Client: The target is an Mth938-like domain-containing protein from Hyphomicrobiales: MSHRGSILATPSGVRKWPVTSFAEVTEDSLRPVIDEAGTIDFLLVGTGPDIAFFPPALREALKAAGITVEAMATGAAARTYNVLVAEERRVAAALIAVD

The starting binder is a nanobody: QVQLVESGGGLVQAGGSLRLSCAASGSSFSAYLMGWYRQAPGKQREVVATSFLSGNIYYADSVKGRFTISRDNDKNTVDLQMNNLKPEDTADYYCRAIYITRDDDLLDYWGQGTQVTVSS

The predicted pose of the binder on its target:
């Protein structure tokens, strides 16, 4: 399966994320993650080619659902996600595409 | 080349305490993730505690309230304070460190382990 463009990976599956840049991320864009909150401890957020500051209001919204956010550059986030999911950790990923 | 060295294991009575320590050498920057895992005889290795560079911490349900992970990013050390130990905590305990380089390469290191035996 090709993962061109931004993606969301949750316990139920991997899908396209209709977000093209980190500035577009909202609570609504993360709704699929929040809908699975009972199965997720960490959301790894790939913010693009370089790490970007994760908005405090979004961090608090996810925390209210029981989800801790770890933000990093997208490449790092994807690699970290693969390691953690391979050991069956309760993790999701929201990865902004990089070129 | 990063090396992880665990210490502090040993034999302890149920209800007692031990402090495990792990020192990472050979890196000029802090690990993104440091943690402790354990493997009891005949069981699969399981996560015990995770400490992210951000300060976020995870504990396995079986150790919550009894174990405390702490790290010193300047020294690249991670400790595990284990209180109210139970025979079920008997295992080999392994330190782990994950580094993310400037090129987004993931480097995953494990220690050799330290044995903890909790007698009834």
């Amino acid at each position: 399966m090709s993962h061109r463009g931004s993606i969301l990976a949750t316990p139920s599956g991997v899908r396209k994320w209709p977000v093209t840049s980190f500035a577009e991320v909202t609570e609504d864009s993360l709704r699929p993650v929040i809908d699975e909150a009972g199965t997720i401890d960490f959301l790894l957020v790939g913010t693009g080619p370089d790490i970007a500051f994760f908005p405090p209001a979004l961090r608090e919204a996810l925390k209210a659902a029981g989800i801790t956010v770890e933000a990093m550059a997208t490449g790092a986030a994807a690699r970290t996600y693969n390691v953690l999911v391979a050991e069956e950790r309760r993790v999701a990923a929201a990865l902004i595409a990089v070129d | 080349q990063v090396q992880l060295v665990e210490s502090g294991g040993g034999l302890v009575q149920a209800g007692g305490s031990l402090r495990l320590s792990c020192a990472a050498s050979g890196s000029s920057f802090s690990a993104y993730l440091m943690g402790w895992y354990r493997q009891a005889p005949g069981k699969q290795r399981e996560v015990v505690a995770t400490s992210f560079l951000s300060g976020n911490i995870y504990y396995a349900d079986s150790v919550k309230g009894r174990f405390t992970i702490s790290r010193d990013n300047d020294k690249n050390t991670v400790d595990l304070q284990m209180n109210n130990l139970k025979p079920e905590d008997t295992a080999d305990y392994y330190c782990r460190a994950i580094y993310i380089t400037r090129d987004d390469d993931l480097l995953d290191y494990w220690g050799q382990g330290t044995q903890v035996t909790v007698s009834s």

What is the site like?

Consultant: It spans target strands bearing Phe42 and Glu70, a helical stretch from Ala76 to Glu87, and nearby loops, including Arg89. Numbering runs sequentially along each chain, not by an antibody scheme. Every structure and binding effect discussed here is computed, not measured.

Client: Each round edits the best design so far, the parent. Suppose Y32K, T50W, S54K and N56K go into CDR1 and CDR2. What happens to binding?

Consultant: It is predicted to weaken greatly. The parent's Tyr32, Ser54 and Asn56 hydrogen-bond to target Glu70, and its Thr50 to target Arg89. The variant has no reliable pose, so disruption of that network is only an inference.

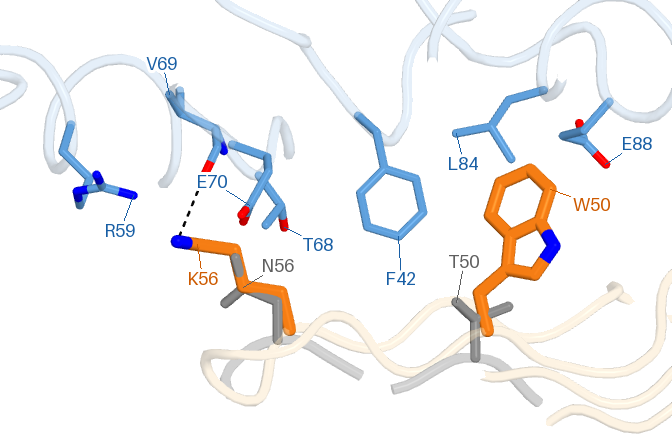
N56K and T50W near target Glu70 and Leu84, with old side chains gray, new ones orange and target residues blue. The close-ups each come from a single predicted structure, whose polar contacts are dashed; the text counts only contacts that most of the models share.

Client: What is the impact of R96N and L106F, in CDR3?

Consultant: Predicted binding strength drops sharply. The parent's Arg96 forms a salt bridge with target Glu87, while its Leu106 rests against target Arg79 and Val83. Losing the charge pair may matter, but the variant cannot be placed with confidence.

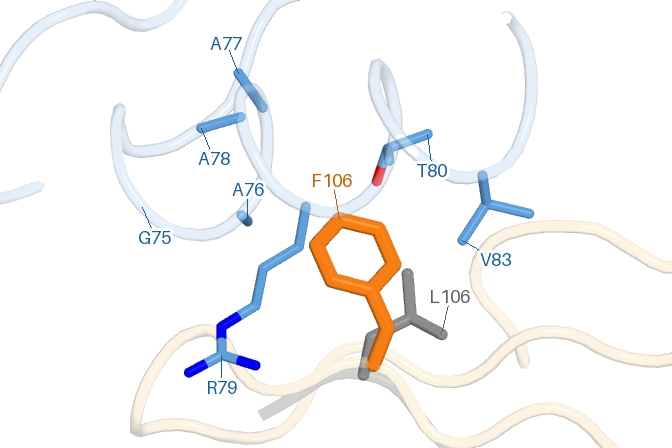
L106F laid onto the parent's pose, near target Arg79 and Val83.

Client: Do L33Y, F52M, I100R and D104E, spread across the CDRs, damage binding?

Consultant: They do; modelled binding suffers. Binder Tyr33 gains packing against target Leu84, and binder Glu104 a backbone hydrogen bond with target Ala76. However, Met52 loses the old ring's contact with target Phe42, and Arg100 gives up isoleucine's contact with Ala76. Those nonpolar losses may outweigh the gains.

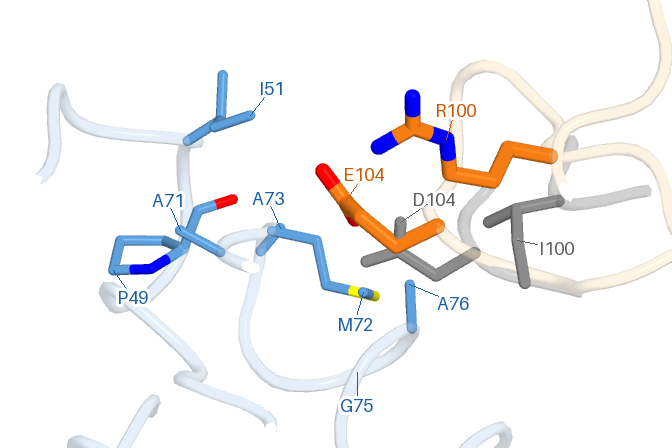
D104E and I100R near target Met72, Ala73 and Ala76.

Client: Briefly, what is the expected effect of Y32K, F52I, D105E and L106E?

Consultant: They are expected to diminish binding severely. They remove the binder's rings beside target Met72 and Phe42, lengthen the acid paired with target Arg79, and put a charge where leucine meets target Val83. With no dependable pose, the cause stays open.

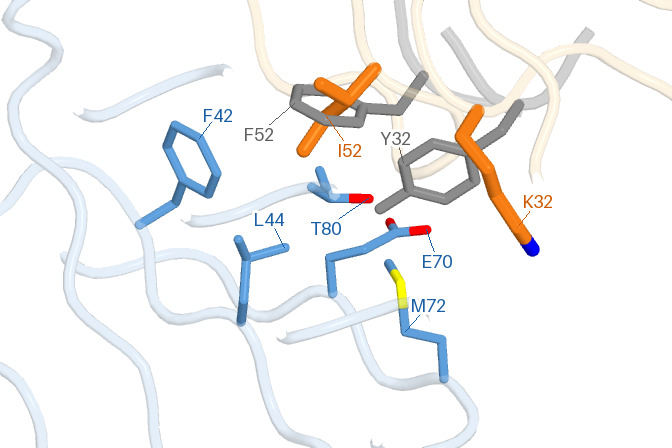
F52I and Y32K near target Phe42, Glu70 and Met72.

Client: Is the set S54Y, N56T, Y58K and D104S an upgrade?

Consultant: No, a large predicted downgrade. It alters the CDR2 side chains that hydrogen-bond to target Glu70, along with binder Tyr58, which lies against target Phe42 and Arg89. No trustworthy structure shows what the replacements do.

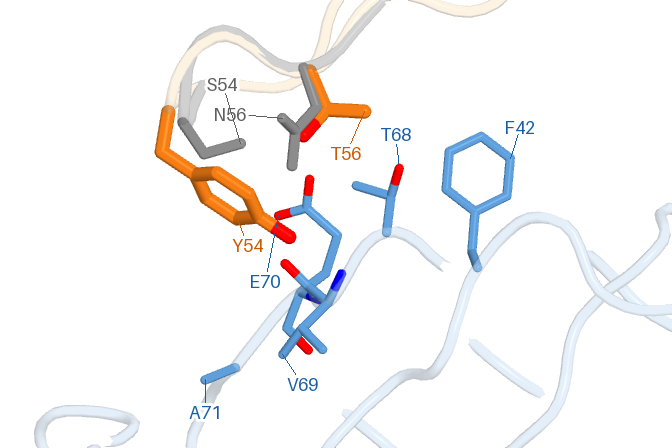
N56T and S54Y laid onto the parent's pose, near target Thr68 and Glu70.

Client: How do Y32L and D104E alter the interaction?

Consultant: The computed interaction is enhanced, and this becomes the parent. Binder Leu32 gives up tyrosine's hydrogen bond to target Glu70 but touches Thr80 as well as Met72. Binder Glu104 keeps aspartate's contacts with target Gly75 and Arg79. Better nonpolar packing is plausible, though neither substitution is isolated.

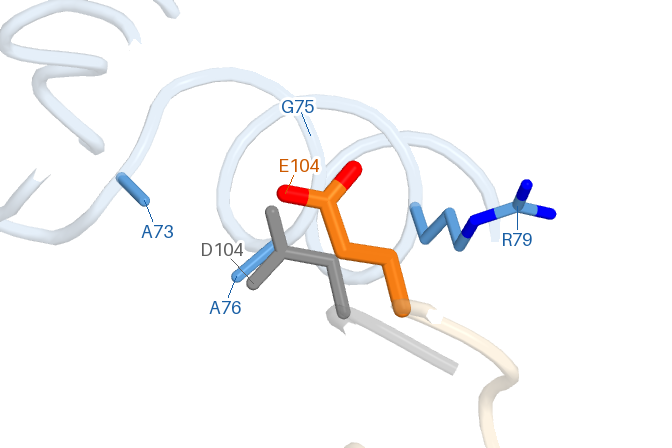
D104E near target Gly75 and Arg79.

Client: Suppose this parent receives L33I and N56V. What happens?

Consultant: Binding is predicted to weaken greatly. The parent's Leu33 only grazes target Thr80, whereas its Asn56 hydrogen-bonds to target Glu70 and the Val69 backbone. Valine's side chain cannot do that, which may contribute, but the variant's placement is uncertain.

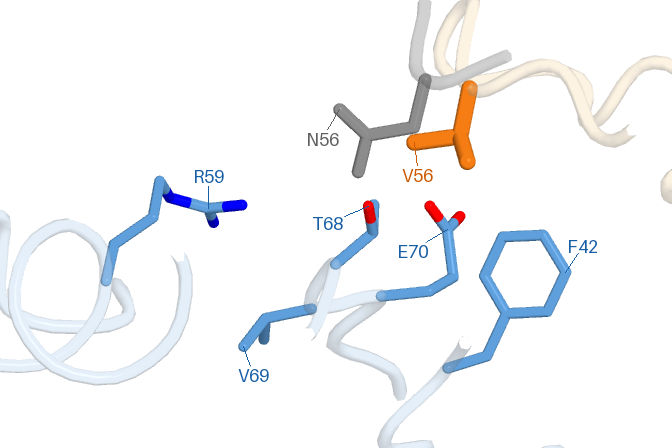
N56V near target Thr68, Val69 and Glu70.

Client: What impact do F52Y and E104Y have?

Consultant: Computed binding strength falls steeply. One adds a hydroxyl to the ring lying against target Phe42 and Glu70; the other puts a bulky ring beside target Gly75. Either might fit poorly, and there is no convincing pose to settle it.

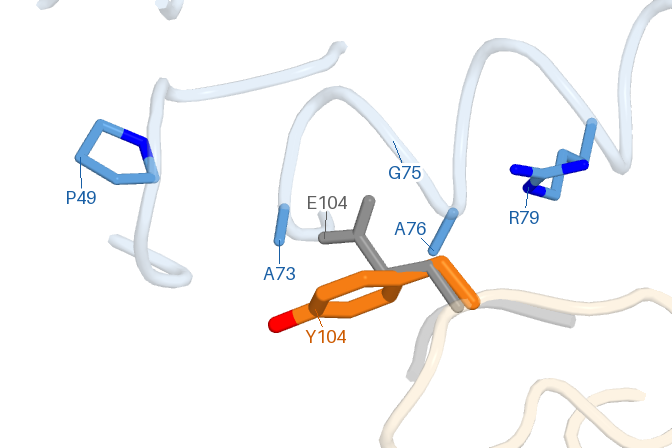
E104Y laid onto the parent's pose, near target Gly75 and Arg79.

Client: Do L32K, N56Y, E104N and L106W damage binding?

Consultant: They don't; predicted binding improves, and all four carry forward. The pose shifts. Binder Lys32 forms a salt bridge with target Glu70, while binder Tyr56 trades asparagine's hydrogen bonds for packing against target Phe42, still touching Thr68. Binder Asn104 leaves target Gly75 and Arg79 to hydrogen-bond with Asp50 and the Pro49 backbone. Binder Trp106 keeps leucine's contacts, reaches target Ala76 and hydrogen-bonds to Thr80, as its broad ring and NH group allow.

The credit is shared. Lys32 also appears in two losing rounds, so a poor combination need not condemn each member.

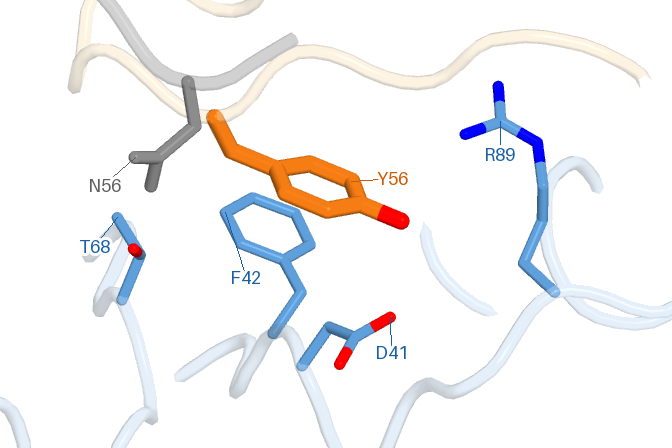
N56Y near target Phe42, Thr68 and Arg89, with the old binder laid onto the new pose.

Client: In short, what should I expect from N104F alone?

Consultant: It is expected to diminish binding greatly. Phenylalanine cannot supply asparagine's side-chain hydrogen bonds to the target loop at Pro49 and Asp50, and it is much bulkier. Both explanations are inferences, since no reliable pose emerges.

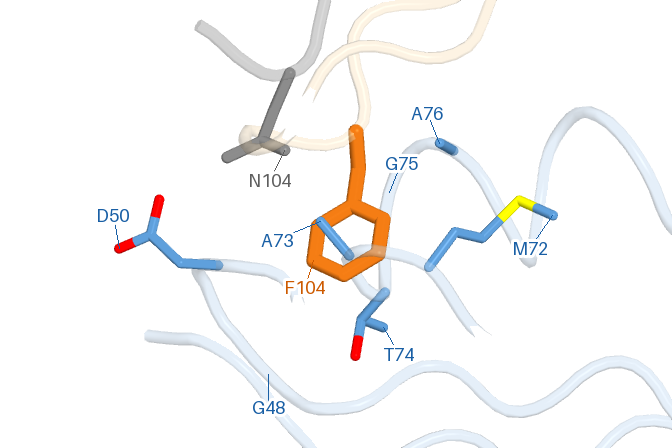
N104F laid onto the parent's pose, near target Asp50 and Ala73.

Client: Is the combination L53M, Y58K, N104D and W106F an upgrade?

Consultant: No, a large computed downgrade. Binder Asp104 brings a negative charge close to target Asp50, and binder Phe106 loses the hydrogen bond to target Thr80 and contact with Ala76 and Val83. The CDR2 substitutions leave their contacts much as before, so repulsion and lost coverage in CDR3 are the likelier causes.

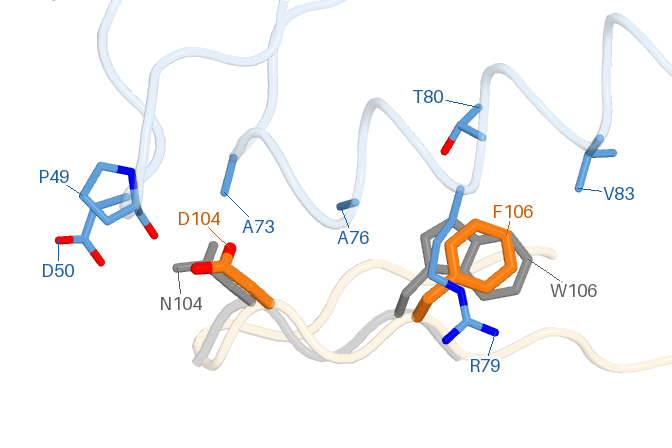
W106F and N104D near target Asp50, Arg79 and Thr80.

Client: How does W106P alter the interaction?

Consultant: The modelled interaction is greatly diminished. Proline touches only target Arg79, giving up Ala76, Thr80 and Val83, and binder Ile100 loses contact with target Met72. This lone substitution shows that the position matters, probably through tryptophan's coverage of the helix, though proline may also distort CDR3.

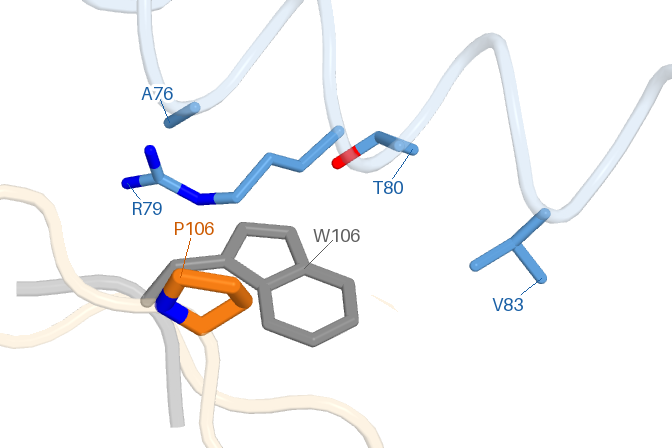
W106P near target Ala76, Arg79, Thr80 and Val83.

Client: Suppose I100V goes into CDR3. What happens to binding?

Consultant: It is predicted to improve, giving a new parent. The shorter valine stays against target Ala76 but leaves Met72, while binder Tyr56 gains a hydrogen bond to target Arg89. Trimming the side chain may let the binder settle better; the local contacts alone don't explain the gain.

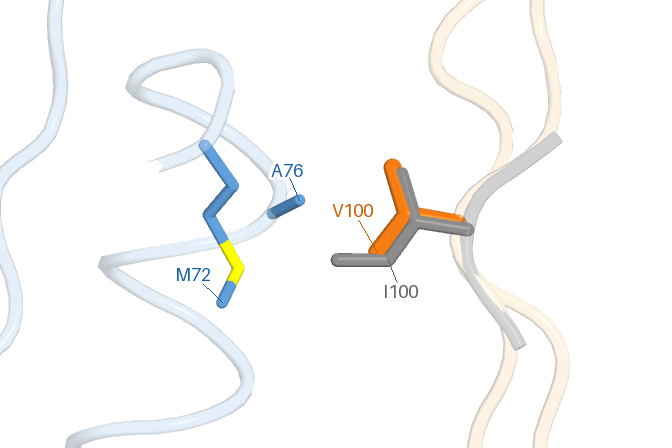
I100V near target Met72 and Ala76.

Client: What is the impact of Y58D and W106L?

Consultant: Predicted binding strength decreases sharply. Binder Asp58 gains a salt bridge with target Arg89, but binder Leu106 loses target Ala76, Val83 and the Thr80 hydrogen bond. The bonds from binder Tyr56 to Arg89 and binder Asn104 to target Asp50 also disappear. The new charge pair apparently cannot compensate.

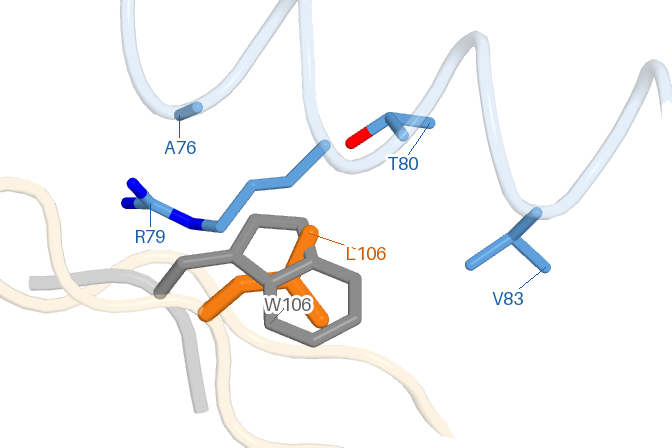
W106L near target Ala76, Arg79, Thr80 and Val83.

Client: Do K32R and Y56P damage binding?

Consultant: They do; computed binding suffers. Binder Arg32 keeps the salt bridge to target Glu70 and adds a hydrogen bond to the Ala71 backbone. Binder Pro56 retains packing but loses the bond to target Arg89, and binder Ser54 loses its backbone bond to Glu70. Proline may be reshaping CDR2, though this round doesn't isolate it.

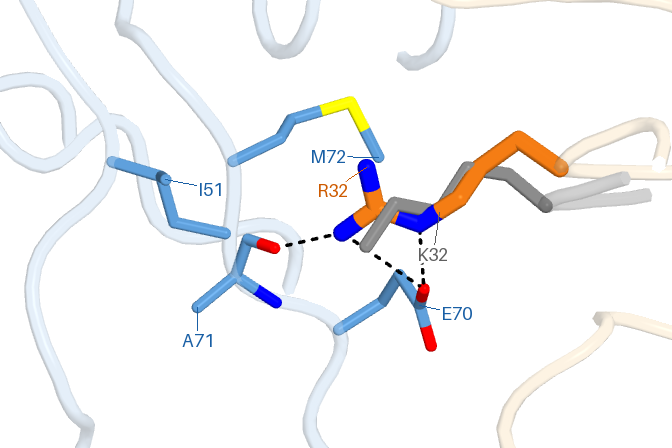
K32R near target Glu70, Ala71 and Met72.

Client: For my report, what is the expected effect of Y58R and W106F?

Consultant: They are expected to diminish binding severely. Binder Arg58 leaves target Arg89 to pair with Glu88, and binder Thr50 and Tyr56 lose their hydrogen bonds to Arg89. Phe106 again covers less of the target helix than tryptophan. Both losses plausibly contribute.

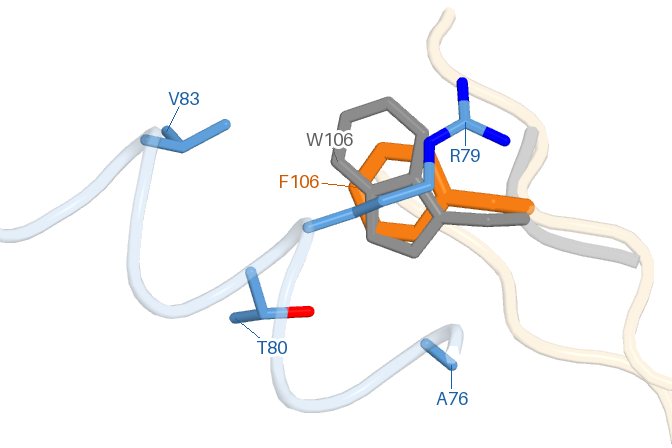
W106F near target Ala76, Arg79, Thr80 and Val83.

Client: Is L53M alone an upgrade?

Consultant: No, more of a sidegrade in the predictions, so the parent stays. Either side chain at this CDR2 position only brushes target Glu70, so there is probably little to gain or lose.

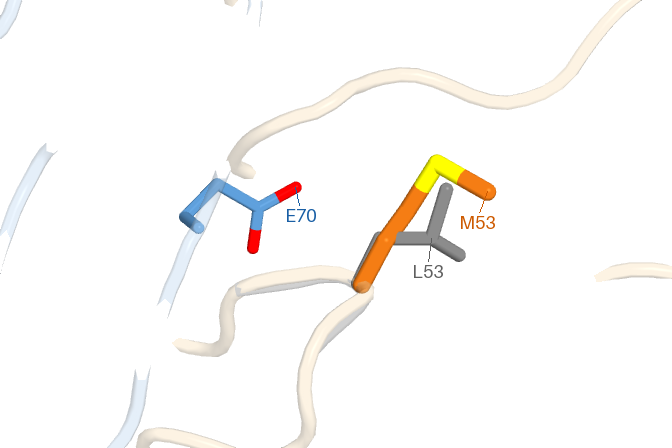
L53M near target Glu70.

Client: How does G55D, in CDR2, alter the interaction?

Consultant: It leaves the predicted interaction essentially unaltered and is not kept. Like glycine, aspartate hardly reaches target Thr68, and its charge finds no partner on the target.

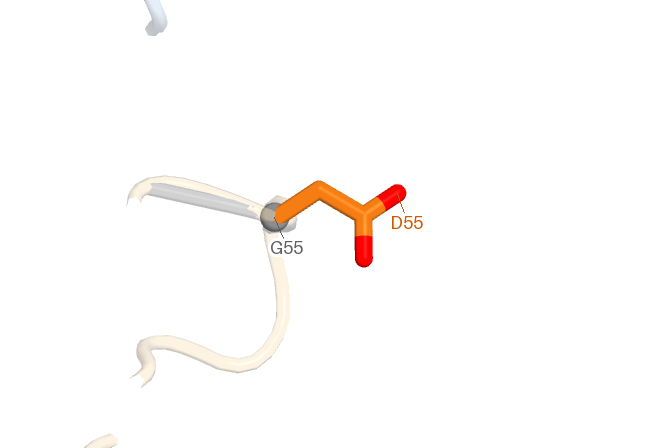
G55D, with no target residue close enough to be drawn.

Client: Which design is best overall?

Consultant: The one carrying Y32K, N56Y, I100V, D104N and L106W relative to the start. It is predicted to bind far better, with a confidently modelled interface.

Its sequence is: QVQLVESGGGLVQAGGSLRLSCAASGSSFSAKLMGWYRQAPGKQREVVATSFLSGYIYYADSVKGRFTISRDNDKNTVDLQMNNLKPEDTADYYCRAIYVTRDNDWLDYWGQGTQVTVSS

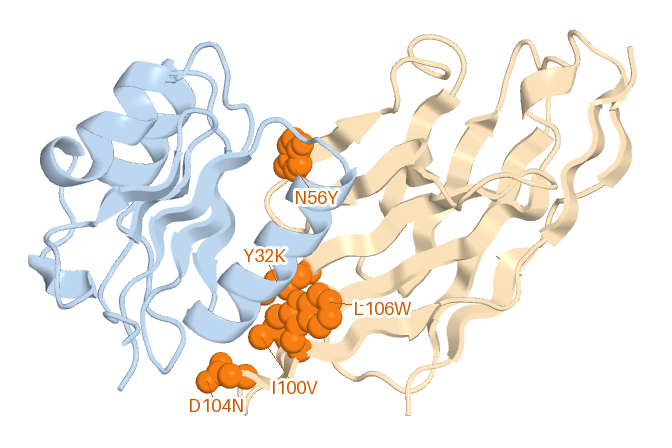
The whole final complex, target pale blue and binder pale orange, with side chains that differ from the start as orange spheres.

Client: What does this target want from a binder?

Consultant: In CDR3, the predictions favor tryptophan at 106, spanning the target helix and hydrogen-bonding to Thr80; a compact nonpolar valine at 100 against target Ala76; and a neutral hydrogen-bond donor, asparagine, at 104 beside target Asp50. Single substitutions support each of these choices.

With less direct evidence, they favor binder Lys32 and Ser54 as positive and polar partners for target Glu70, and aromatic rings at binder 52, 56 and 58 around target Phe42 and Arg89. Binder Thr50 also bonds to Arg89, while binder Tyr37 and Arg96 hold target Glu87. Binder positions 53 and 55 tolerate the substitutions tried, without benefit.

The predictions argue against smaller side chains at 106, a bulky ring at 104 or an acid there facing target Asp50, and trading Tyr58 for a charge, although those last two appear only in combinations. Here, a new salt bridge does not guarantee better predicted binding when packing and hydrogen bonds are lost alongside it.